A binder for this site on a YopX protein domain-containing protein has to satisfy two kinds of chemistry at once. An exposed strand offers backbone groups that need well-aligned hydrogen-bond partners, while the surface around it mixes greasy side chains with polar and charged loops. The structures and binding outcomes described here are all computed predictions, not measurements.

Target sequence: MFRGKSVITQEYIYGYLCVARDKKGNEQTQILVPDNFIGYNKMYVVEKDTVEEELRMRDINGKRIYEGDKIAIEIGKEGVVPVQQRRTCVGQAVMHKGCECIKVKQTNGSIYIQLHMAKKIEIIESHGDEDKWKEVNV

Starting minibinder, 66 residues: MIFELEFIYRGDDYTITLYTDDPELRKLSPSELKKLARFLAKNSPLFRDLGDGDDEAVIKSIREVR

This is the structural model for those sequences.
């Protein structure tokens, strides 16, 4: 799944990424909305630099996580250690070196933590609500 | 999965790259693929914006790119 910002409505569209090219090399980026794919489809032109891919992971609420989502994760190399060492890390969901990661800003750059190491993942900010969008547009 | 579709619409050559995880694309009949190609051509402003509903799109090829 992908999302991108419609050039017309400025709302985020959710679906499959579709890149069309003519013989002159002109290119246009579109989102194909999967509605039973075979029998009914809608297609939206989107801004290329707004296209964000699903990380194929879901948050604690069952929502798909996309690149660029602001997420909170619980980090715990736990065991018997102090409960105070349980930390919530806040950052941006990204694909980094082929892995689903959280990018966490530091004073001197950013660190990347693989999301498979997180115990809990929660989306705290996103470009929209995919479920609400589908309810209106699908 | 990445699919490349080449087709002719209104006498011009087009290429569409579709990025999807939907295995249903591999199950589409040639007729269904032709309908998809015509739909994509008809609704893509890059190729034509008049939307005259012409269904002359001809599929040259469909390939899974790896």
């Amino acid at each position: 799944m992908f999302r991108g910002k419609s050039v017309i409505t400025q709302e985020y569209i959710y679906g499959y990424l579709c890149v069309a090219r003519d013989k002159k090399g002109n290119e246009q980026t579109q989102i194909l909305v999967p509605d039973n794919f075979i029998g009914y489809n809608k297609m939206y032109v989107v801004e290329k630099d707004t296209v964000e891919e699903e990380l194929r992971m879901r948050d604690i609420n069952g929502k798909r996580i996309y690149e660029g989502d602001k997420i909170a994760i619980e980090i715990g190399k736990e065991g018997v250690v102090p409960v105070q060492q349980r930390r919530t890390c806040v950052g941006q969901a990204v694909m980094h070196k082929g892995c689903e990661c959280i990018k966490v800003k530091q004073t001197n750059g950013s660190i990347y933590i693989q999301l498979h190491m997180a115990k809990k993942i929660e989306i705290i900010e996103s470009h929209g609500d995919e479920d609400k969008w589908k309810e209106v547009n699908v | 999965m990445i699919f490349e579709l080449e087709f002719i619409y209104r006498g011009d050559d087009y290429t569409i790259t579709l990025y999807t995880d939907d295995p249903e694309l591999r199950k589409l009949s040639p007729s269904e693929l032709k309908k998809l190609a015509r739909f994509l051509a008809k609704n893509s402003p890059l190729f034509r914006d008049l939307g005259d509903g012409d269904d002359e799109a001809v599929i040259k090829s469909i390939r899974e790119v790896r």

The binder's second strand pairs with the target's Leu17, Val19 and Arg21, and its second helix and the following loop cover the neighbouring surface. Each mutant is compared with the parent sequence, meaning the best design so far. Residues belong to the binder unless assigned to the target.

## Mutant 1: Strand and loop

For Ile16Asn + Tyr19Glu + Pro45Ala, predicted affinity stays about level, and the parent sequence stands. Asn16 still rests on target Ala20. Glu19 stops packing against target Leu17 and sits near the like-charged target Glu53, but keeps its backbone hydrogen bonding, which may explain the tolerance. Position 45 trades the target's Val45 for its Gln28 and Gln30.

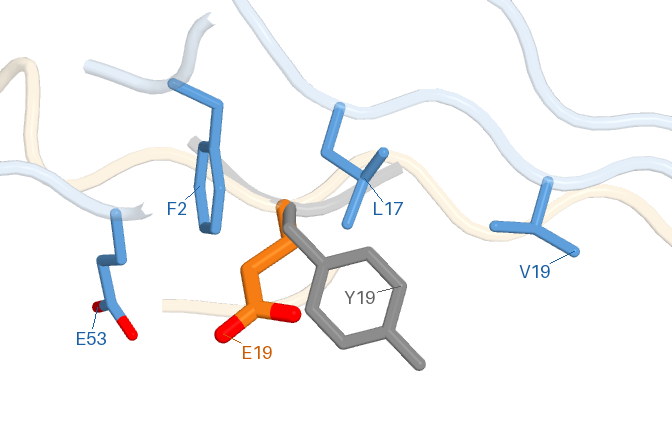
Tyr19Glu beside target Phe2, Leu17, Val19 and Glu53, with the old side chain gray, the new one orange and target residues blue. These views use one predicted model apiece and draw its polar contacts as dashes; the discussion ignores those that don't recur across predictions.

## Mutant 2: Two amides and a charge reversal

Asp22Asn + Glu32Arg + Leu46Gln impairs modelled binding and is dropped. The mutant cannot be placed reliably, so the clues lie in the parent sequence. There, Asp22 hydrogen-bonds to target Tyr16, Glu32 grazes target Ile38, and Leu46 nestles among target Ala20, Arg21 and Asn26 through Gln28. Polar glutamine may suit that niche poorly.

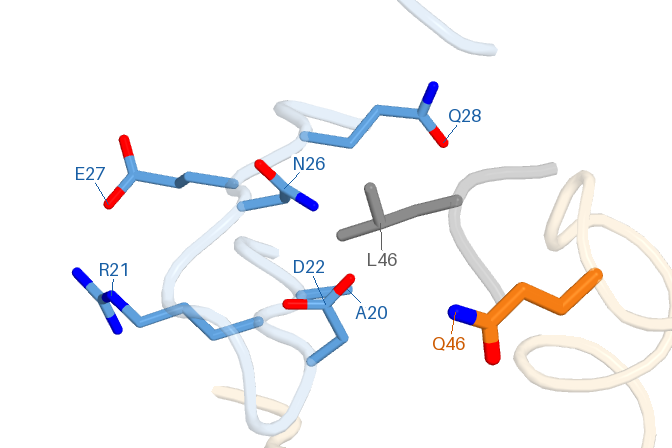
Leu46Gln laid onto the parent sequence's pose, among target Ala20 through Asp22 and Asn26 through Gln28.

## Mutant 3: A threonine and two phenylalanines

Under Thr17Ile + Phe39His + Phe47Ile, computed affinity hardly moves, and nothing is carried forward. Ile17 keeps the backbone pairing with target Val19 but loses threonine's hydrogen bond to target Arg21. Ile47 lets go of the target. His39 gives up packing against target Leu32 and Met43 for a hydrogen bond to the backbone of target Asn41, so gains and losses may cancel.

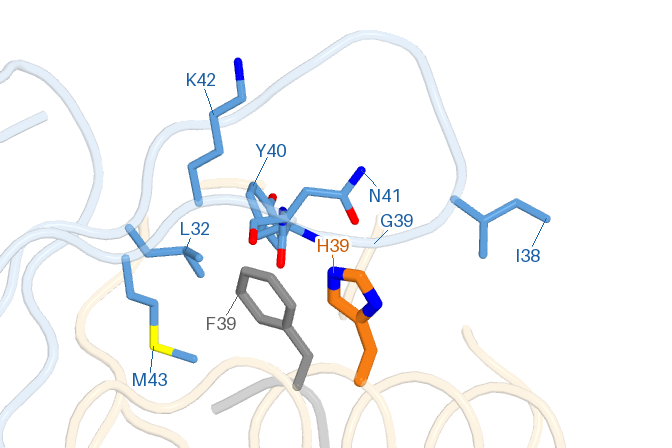
Phe39His beside target Leu32 and Ile38 through Met43.

## Mutant 4: Two aspartates and a leucine

With Asp13Met + Asp21Asn + Leu40Tyr, the binder is expected to bind far less tightly, and the set is discarded. No dependable complex emerges. Asp13 only brushed the target and Asp21 sat near the like-charged target Glu54, whereas Leu40 lay against target Cys18 and Met43. A bulky tyrosine may crowd that spot.

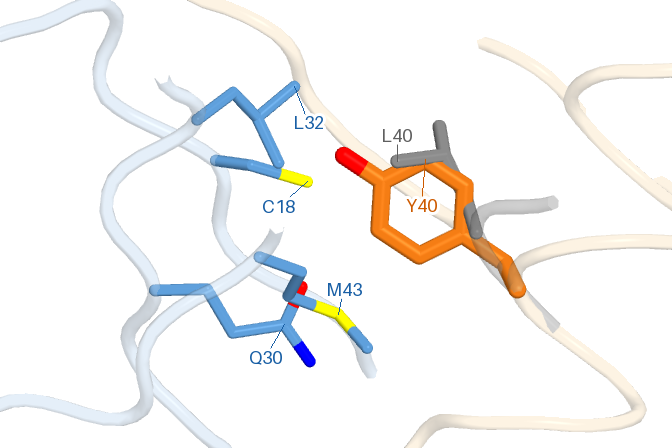
Leu40Tyr with target Cys18, Gln30, Leu32 and Met43.

## Mutant 5: Alanine in the second helix

For Leu40Ala, predicted affinity stays roughly level, so leucine remains. Alanine loses target Cys18 but retains target Met43 and adds a backbone hydrogen bond to target Gln30, while Asn43 bonds to the backbone of target Met43. Leucine's full bulk appears dispensable here.

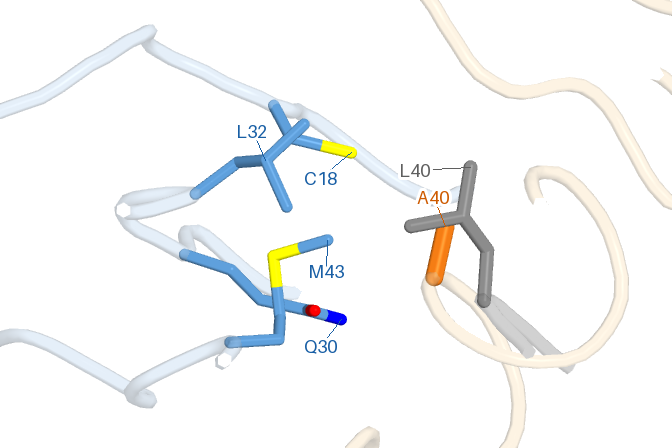
Leu40Ala with target Cys18, Gln30, Leu32 and Met43.

## Mutant 6: Two tyrosines and a glutamate

Ile16Tyr + Leu18Tyr + Phe39Glu severely impairs modelled binding and is set aside, with no trustworthy bound structure. Ile16 and Leu18 faced the target's Ala20 and Cys18, where large rings could pry the paired strands apart. Glu39 also puts a charge where phenylalanine met the greasy target Leu32 and Met43. Either effect could be responsible.

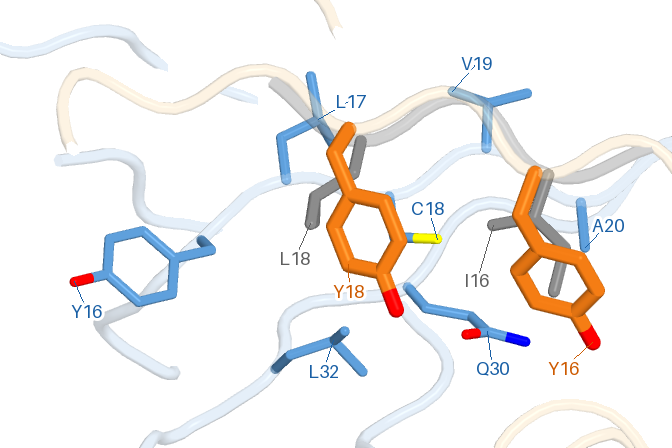
Ile16Tyr + Leu18Tyr with target Tyr16 through Ala20, Gln30 and Leu32.

## Mutant 7: Valine in the first helix

Under Leu25Val, predicted affinity is essentially unmoved, and the parent sequence is retained. Valine is a carbon shorter than leucine but still reaches target Phe37, so one hydrophobic contact simply replaces another.

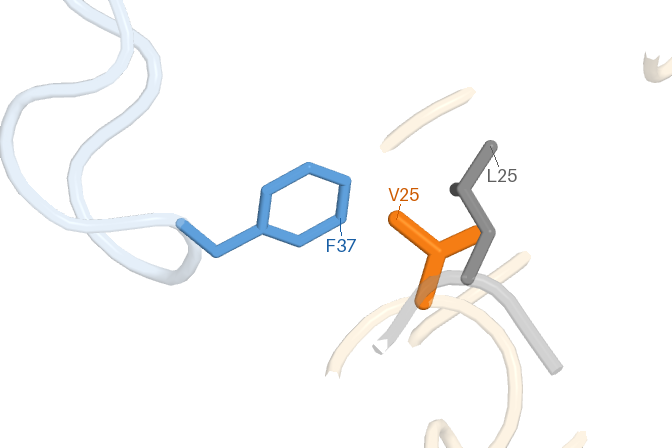
Leu25Val beside target Phe37.

## Mutant 8: Rings on two helices

With Leu25Phe + Glu32Phe, the binder is expected to bind about as tightly, and neither mutation is kept. Position 25 switches from the target's Phe37 to its Tyr16, and Phe32 settles against target Ile38, which glutamate only grazed. Meanwhile Phe39 loses target Leu32, perhaps offsetting the new packing.

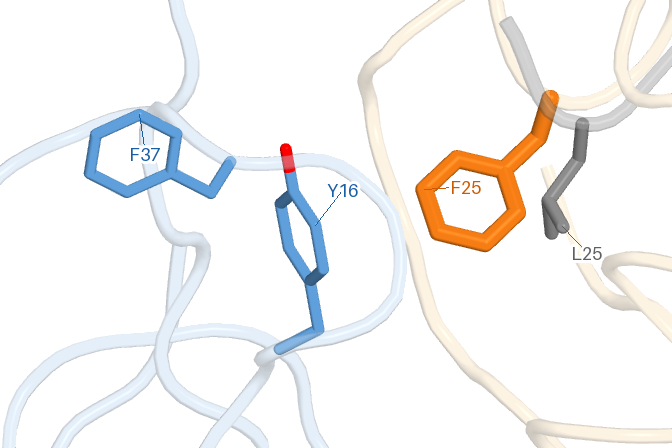
Leu25Phe with target Tyr16 and Phe37.

## Mutant 9: The strand and two helices

For Ile16Asp + Glu24Val + Asn43Thr, predicted affinity falls steeply, and the mutant is dropped. Its placement is uncertain. Glu24 and Asn43 had little or no contact, which directs suspicion to position 16, against target Ala20. Neutral asparagine was tolerated there in mutant 1, but the similarly sized aspartate carries a charge that is costly to strip of water.

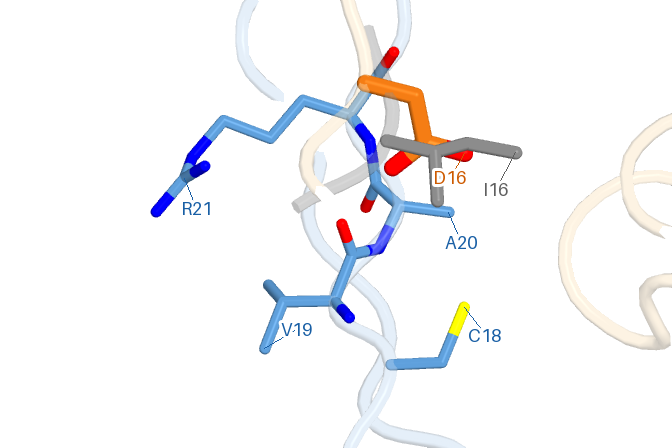
Ile16Asp laid onto the parent sequence's pose, beside target Cys18 through Arg21.

## Mutant 10: Proline in the loop

Phe47Pro improves modelled binding and joins the parent sequence. Phenylalanine lay against target Ala20, Arg21 and Asp22, while proline makes no lasting contact, so the benefit is probably indirect, perhaps through a stiffer loop. Asn43 gains a backbone hydrogen bond to target Gln30, and Asp13 takes over from Asp12 in the salt bridge to target Lys23.

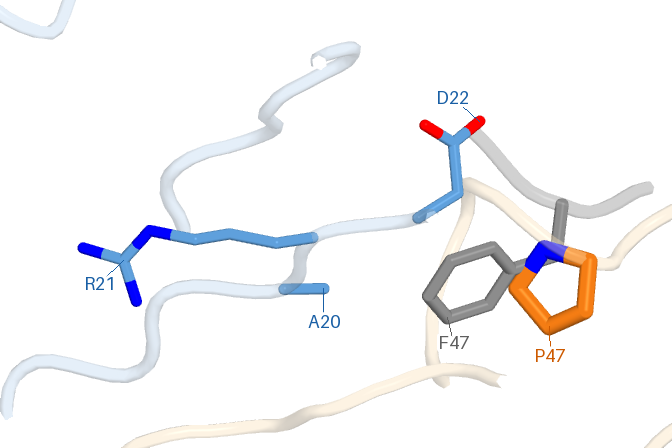
Phe47Pro with target Ala20, Arg21 and Asp22.

## Mutant 11: Threonine in the loop

Under Leu46Thr, computed affinity moves downward, so leucine stays. It spanned target Ala20, Arg21 and Asn26 through Gln28, whereas threonine merely brushes target Asp22. The Asp13 salt bridge and Asn43 hydrogen bond vanish too. Together with mutant 2, this suggests the niche needs both reach and nonpolar surface, since even polar target residues offer carbon atoms to lean on.

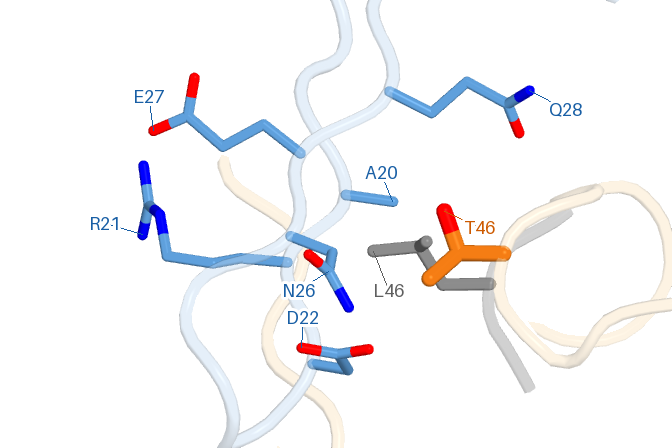
Leu46Thr among target Ala20 through Asp22 and Asn26 through Gln28.

## Mutant 12: Tyrosine in the first helix

With Glu24Tyr, the binder is expected to bind less tightly, and glutamate is retained. It had no stable contact, and tyrosine only skims target Phe37. Farther away, Phe39 loses target Leu32 and Asn43 loses target Met43, though the local contacts do not explain why.

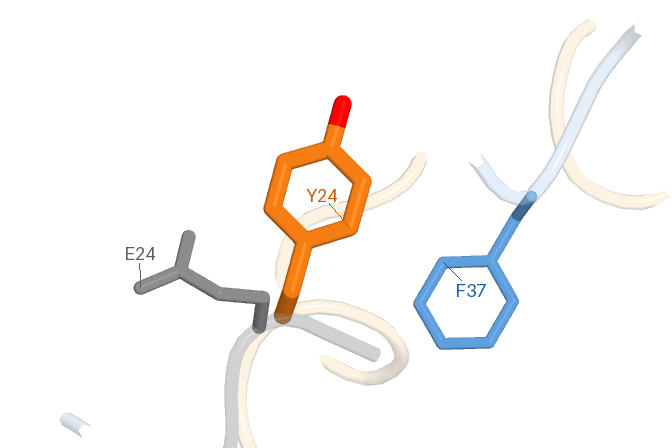
Glu24Tyr near target Phe37.

## Mutant 13: Along the pairing strand

For Thr15Ser + Tyr19Arg + Thr20Ile, predicted affinity falls sharply, and all three are discarded. No reliable arrangement is found. In the parent sequence, Thr15 and Tyr19 pair with the backbones of target Arg21 and Leu17, and Thr20 rests on target Tyr16. The mutations may unsettle this pairing, but their effects cannot be separated.

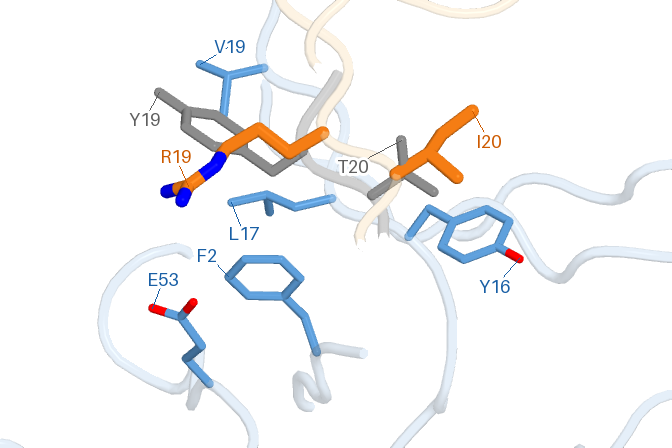
Tyr19Arg + Thr20Ile with target Phe2, Tyr16, Leu17, Val19 and Glu53.

## Mutant 14: Positions 24 and 35

Glu24Tyr + Lys35Arg impairs modelled binding and is not adopted. Neither position holds onto the target before or after, although Asp13 loses its salt bridge to target Lys23. Glu24Tyr was already unfavorable alone, so arginine need not be the cause.

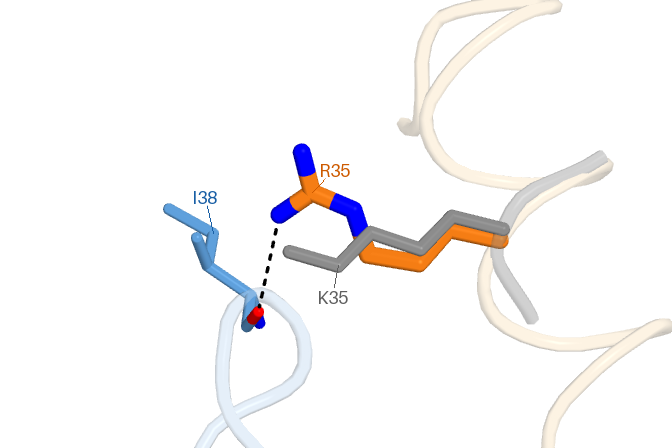
Lys35Arg near target Ile38.

## Mutant 15: Histidine and glutamine

Under Phe39His + Glu56Gln, predicted affinity moves upward, and both enter the parent sequence. Phenylalanine packed against target Leu32, Asn41 and Met43. Histidine lies against target Gly39 and Asn41 and hydrogen-bonds to their backbones, as a ring with polar nitrogens can. Position 56 makes no steady contact, so His39 is the likelier contributor, though it is never tested alone and brought no net gain within mutant 3.

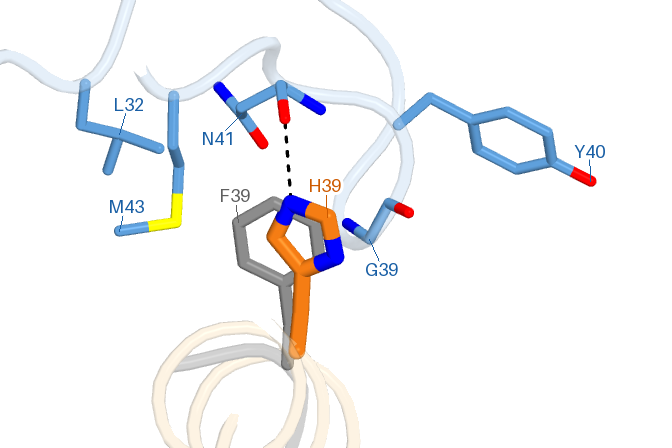
Phe39His with target Leu32, Gly39, Tyr40, Asn41 and Met43.

## Mutant 16: Redistributing hydroxyl groups

With Thr20Ile + Glu24Tyr + Ser44Ala, the binder is expected to bind much less tightly, and the parent sequence stands. The complex is too uncertain to interpret. Thr20 had rested on target Tyr16, and Ser44 lightly touched target Ala20 and Gln30. Thr20Ile now appears in two large losses, but here it travels with the already suspect Glu24Tyr.

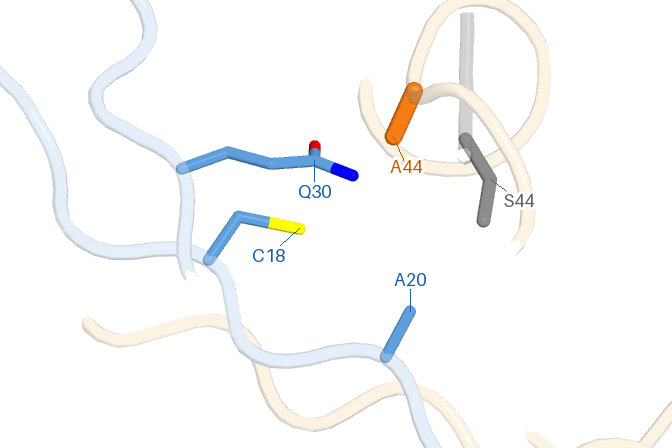
Ser44Ala with target Cys18, Ala20 and Gln30.

## Mutant 17: Three related side chains

For Asp13Asn + Lys35Arg + Val58Ile, predicted affinity rises, and all three are carried forward. Neutral Asn13 gives up the salt bridge to target Lys23, which Asp12 regains. Arg35 keeps the hydrogen bond that lysine has by now formed with the backbone of target Ile38, but not its packing. Position 58 stays off the interface, and Pro45 replaces Leu46 against target Ala20. These exchanges do not clearly explain the gain.

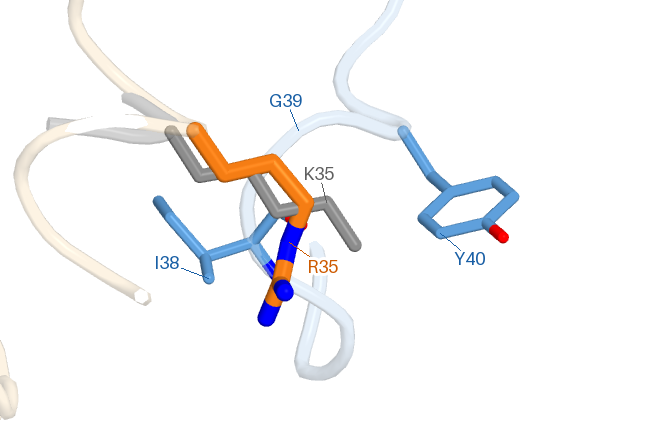
Lys35Arg beside target Ile38, Gly39 and Tyr40.

## Mutant 18: The first and second strands

Ile2Val + Tyr19Arg greatly impairs modelled binding and is dropped. Position 2 makes no lasting contact, and Arg19 preserves tyrosine's contacts with target Phe2 and Leu17. The losses lie elsewhere: Leu18 leaves target Leu32, and Arg35 and His39 lose their bonds to target Ile38 and Gly39. Arg19 is suspect, given mutant 13, but Val2 could also disturb the binder's own fold.

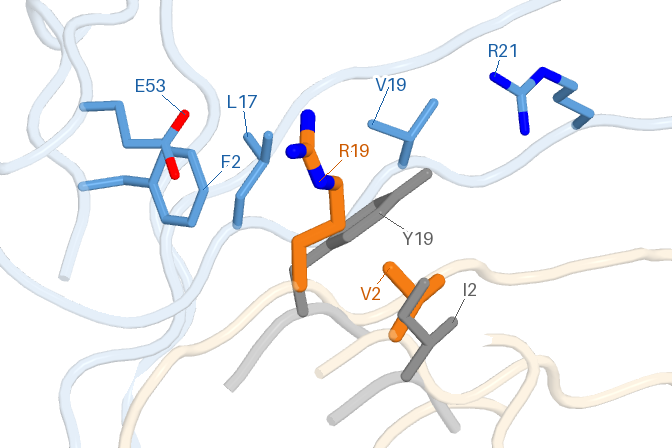
Tyr19Arg + Ile2Val with target Phe2, Leu17, Val19, Arg21 and Glu53.

## Mutant 19: Positions 24 and 34

Under Glu24Tyr + Lys34Glu, computed affinity barely shifts, and neither is kept. Neither position engages the target before or after, while Leu46 regains target Ala20. Glu34 or the updated parent sequence may offset tyrosine's earlier cost, but the contacts cannot say which.

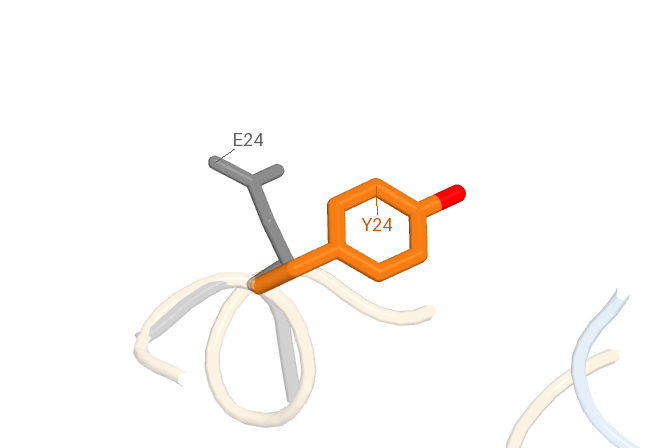
Glu24Tyr, with no target residue close enough to be drawn.

## What this target wants

The best design is mutant 17, which is predicted to bind far better than the start and has a confidently modelled interface. It carries Asp13Asn + Lys35Arg + Phe39His + Phe47Pro + Glu56Gln + Val58Ile.

Final sequence: MIFELEFIYRGDNYTITLYTDDPELRKLSPSELKRLARHLAKNSPLPRDLGDGDDQAIIKSIREVR

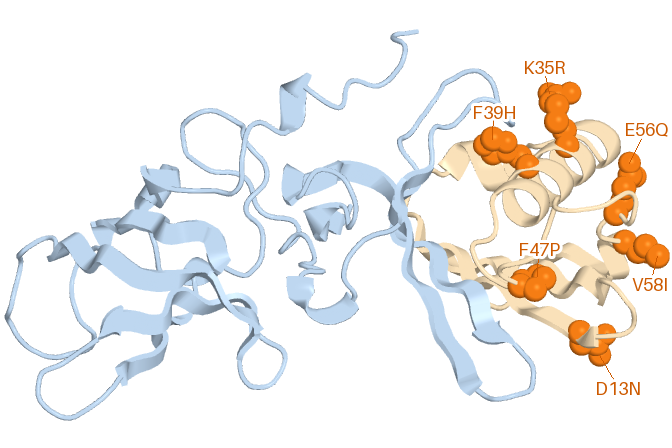
The final complex, with the target pale blue, the binder pale orange and side chains that differ from the start as orange spheres.

The predictions favor a binder built on strand pairing, with the backbones of Thr15, Thr17 and Tyr19 bonded to target Arg21, Val19 and Leu17. Between them, the medium-sized, uncharged Ile16 and Leu18 cover target Ala20 and Leu32. At one end Asp12 supplies a negative charge for target Lys23, and at the other Thr20 rests on target Tyr16.

Beyond the strand, they favor side chains that can hydrogen-bond to the target's loop backbone from Ile38 to Asn41, as Arg35 and His39 do. The clearest evidence comes from single mutations: leucine is preferred to threonine at 46, beside target Arg21 and Asn26 through Gln28, and proline is preferred to phenylalanine at 47. Positions 25 and 40 tolerate smaller nonpolar residues.

The predictions argue against a short or polar residue at 46, and tyrosine at 24 never comes with a gain. More tentatively, because these mutations came in groups, they favor avoiding aspartate at 16, large rings at 16, 18 and 40, arginine at 19, isoleucine at 20 and glutamate at 39.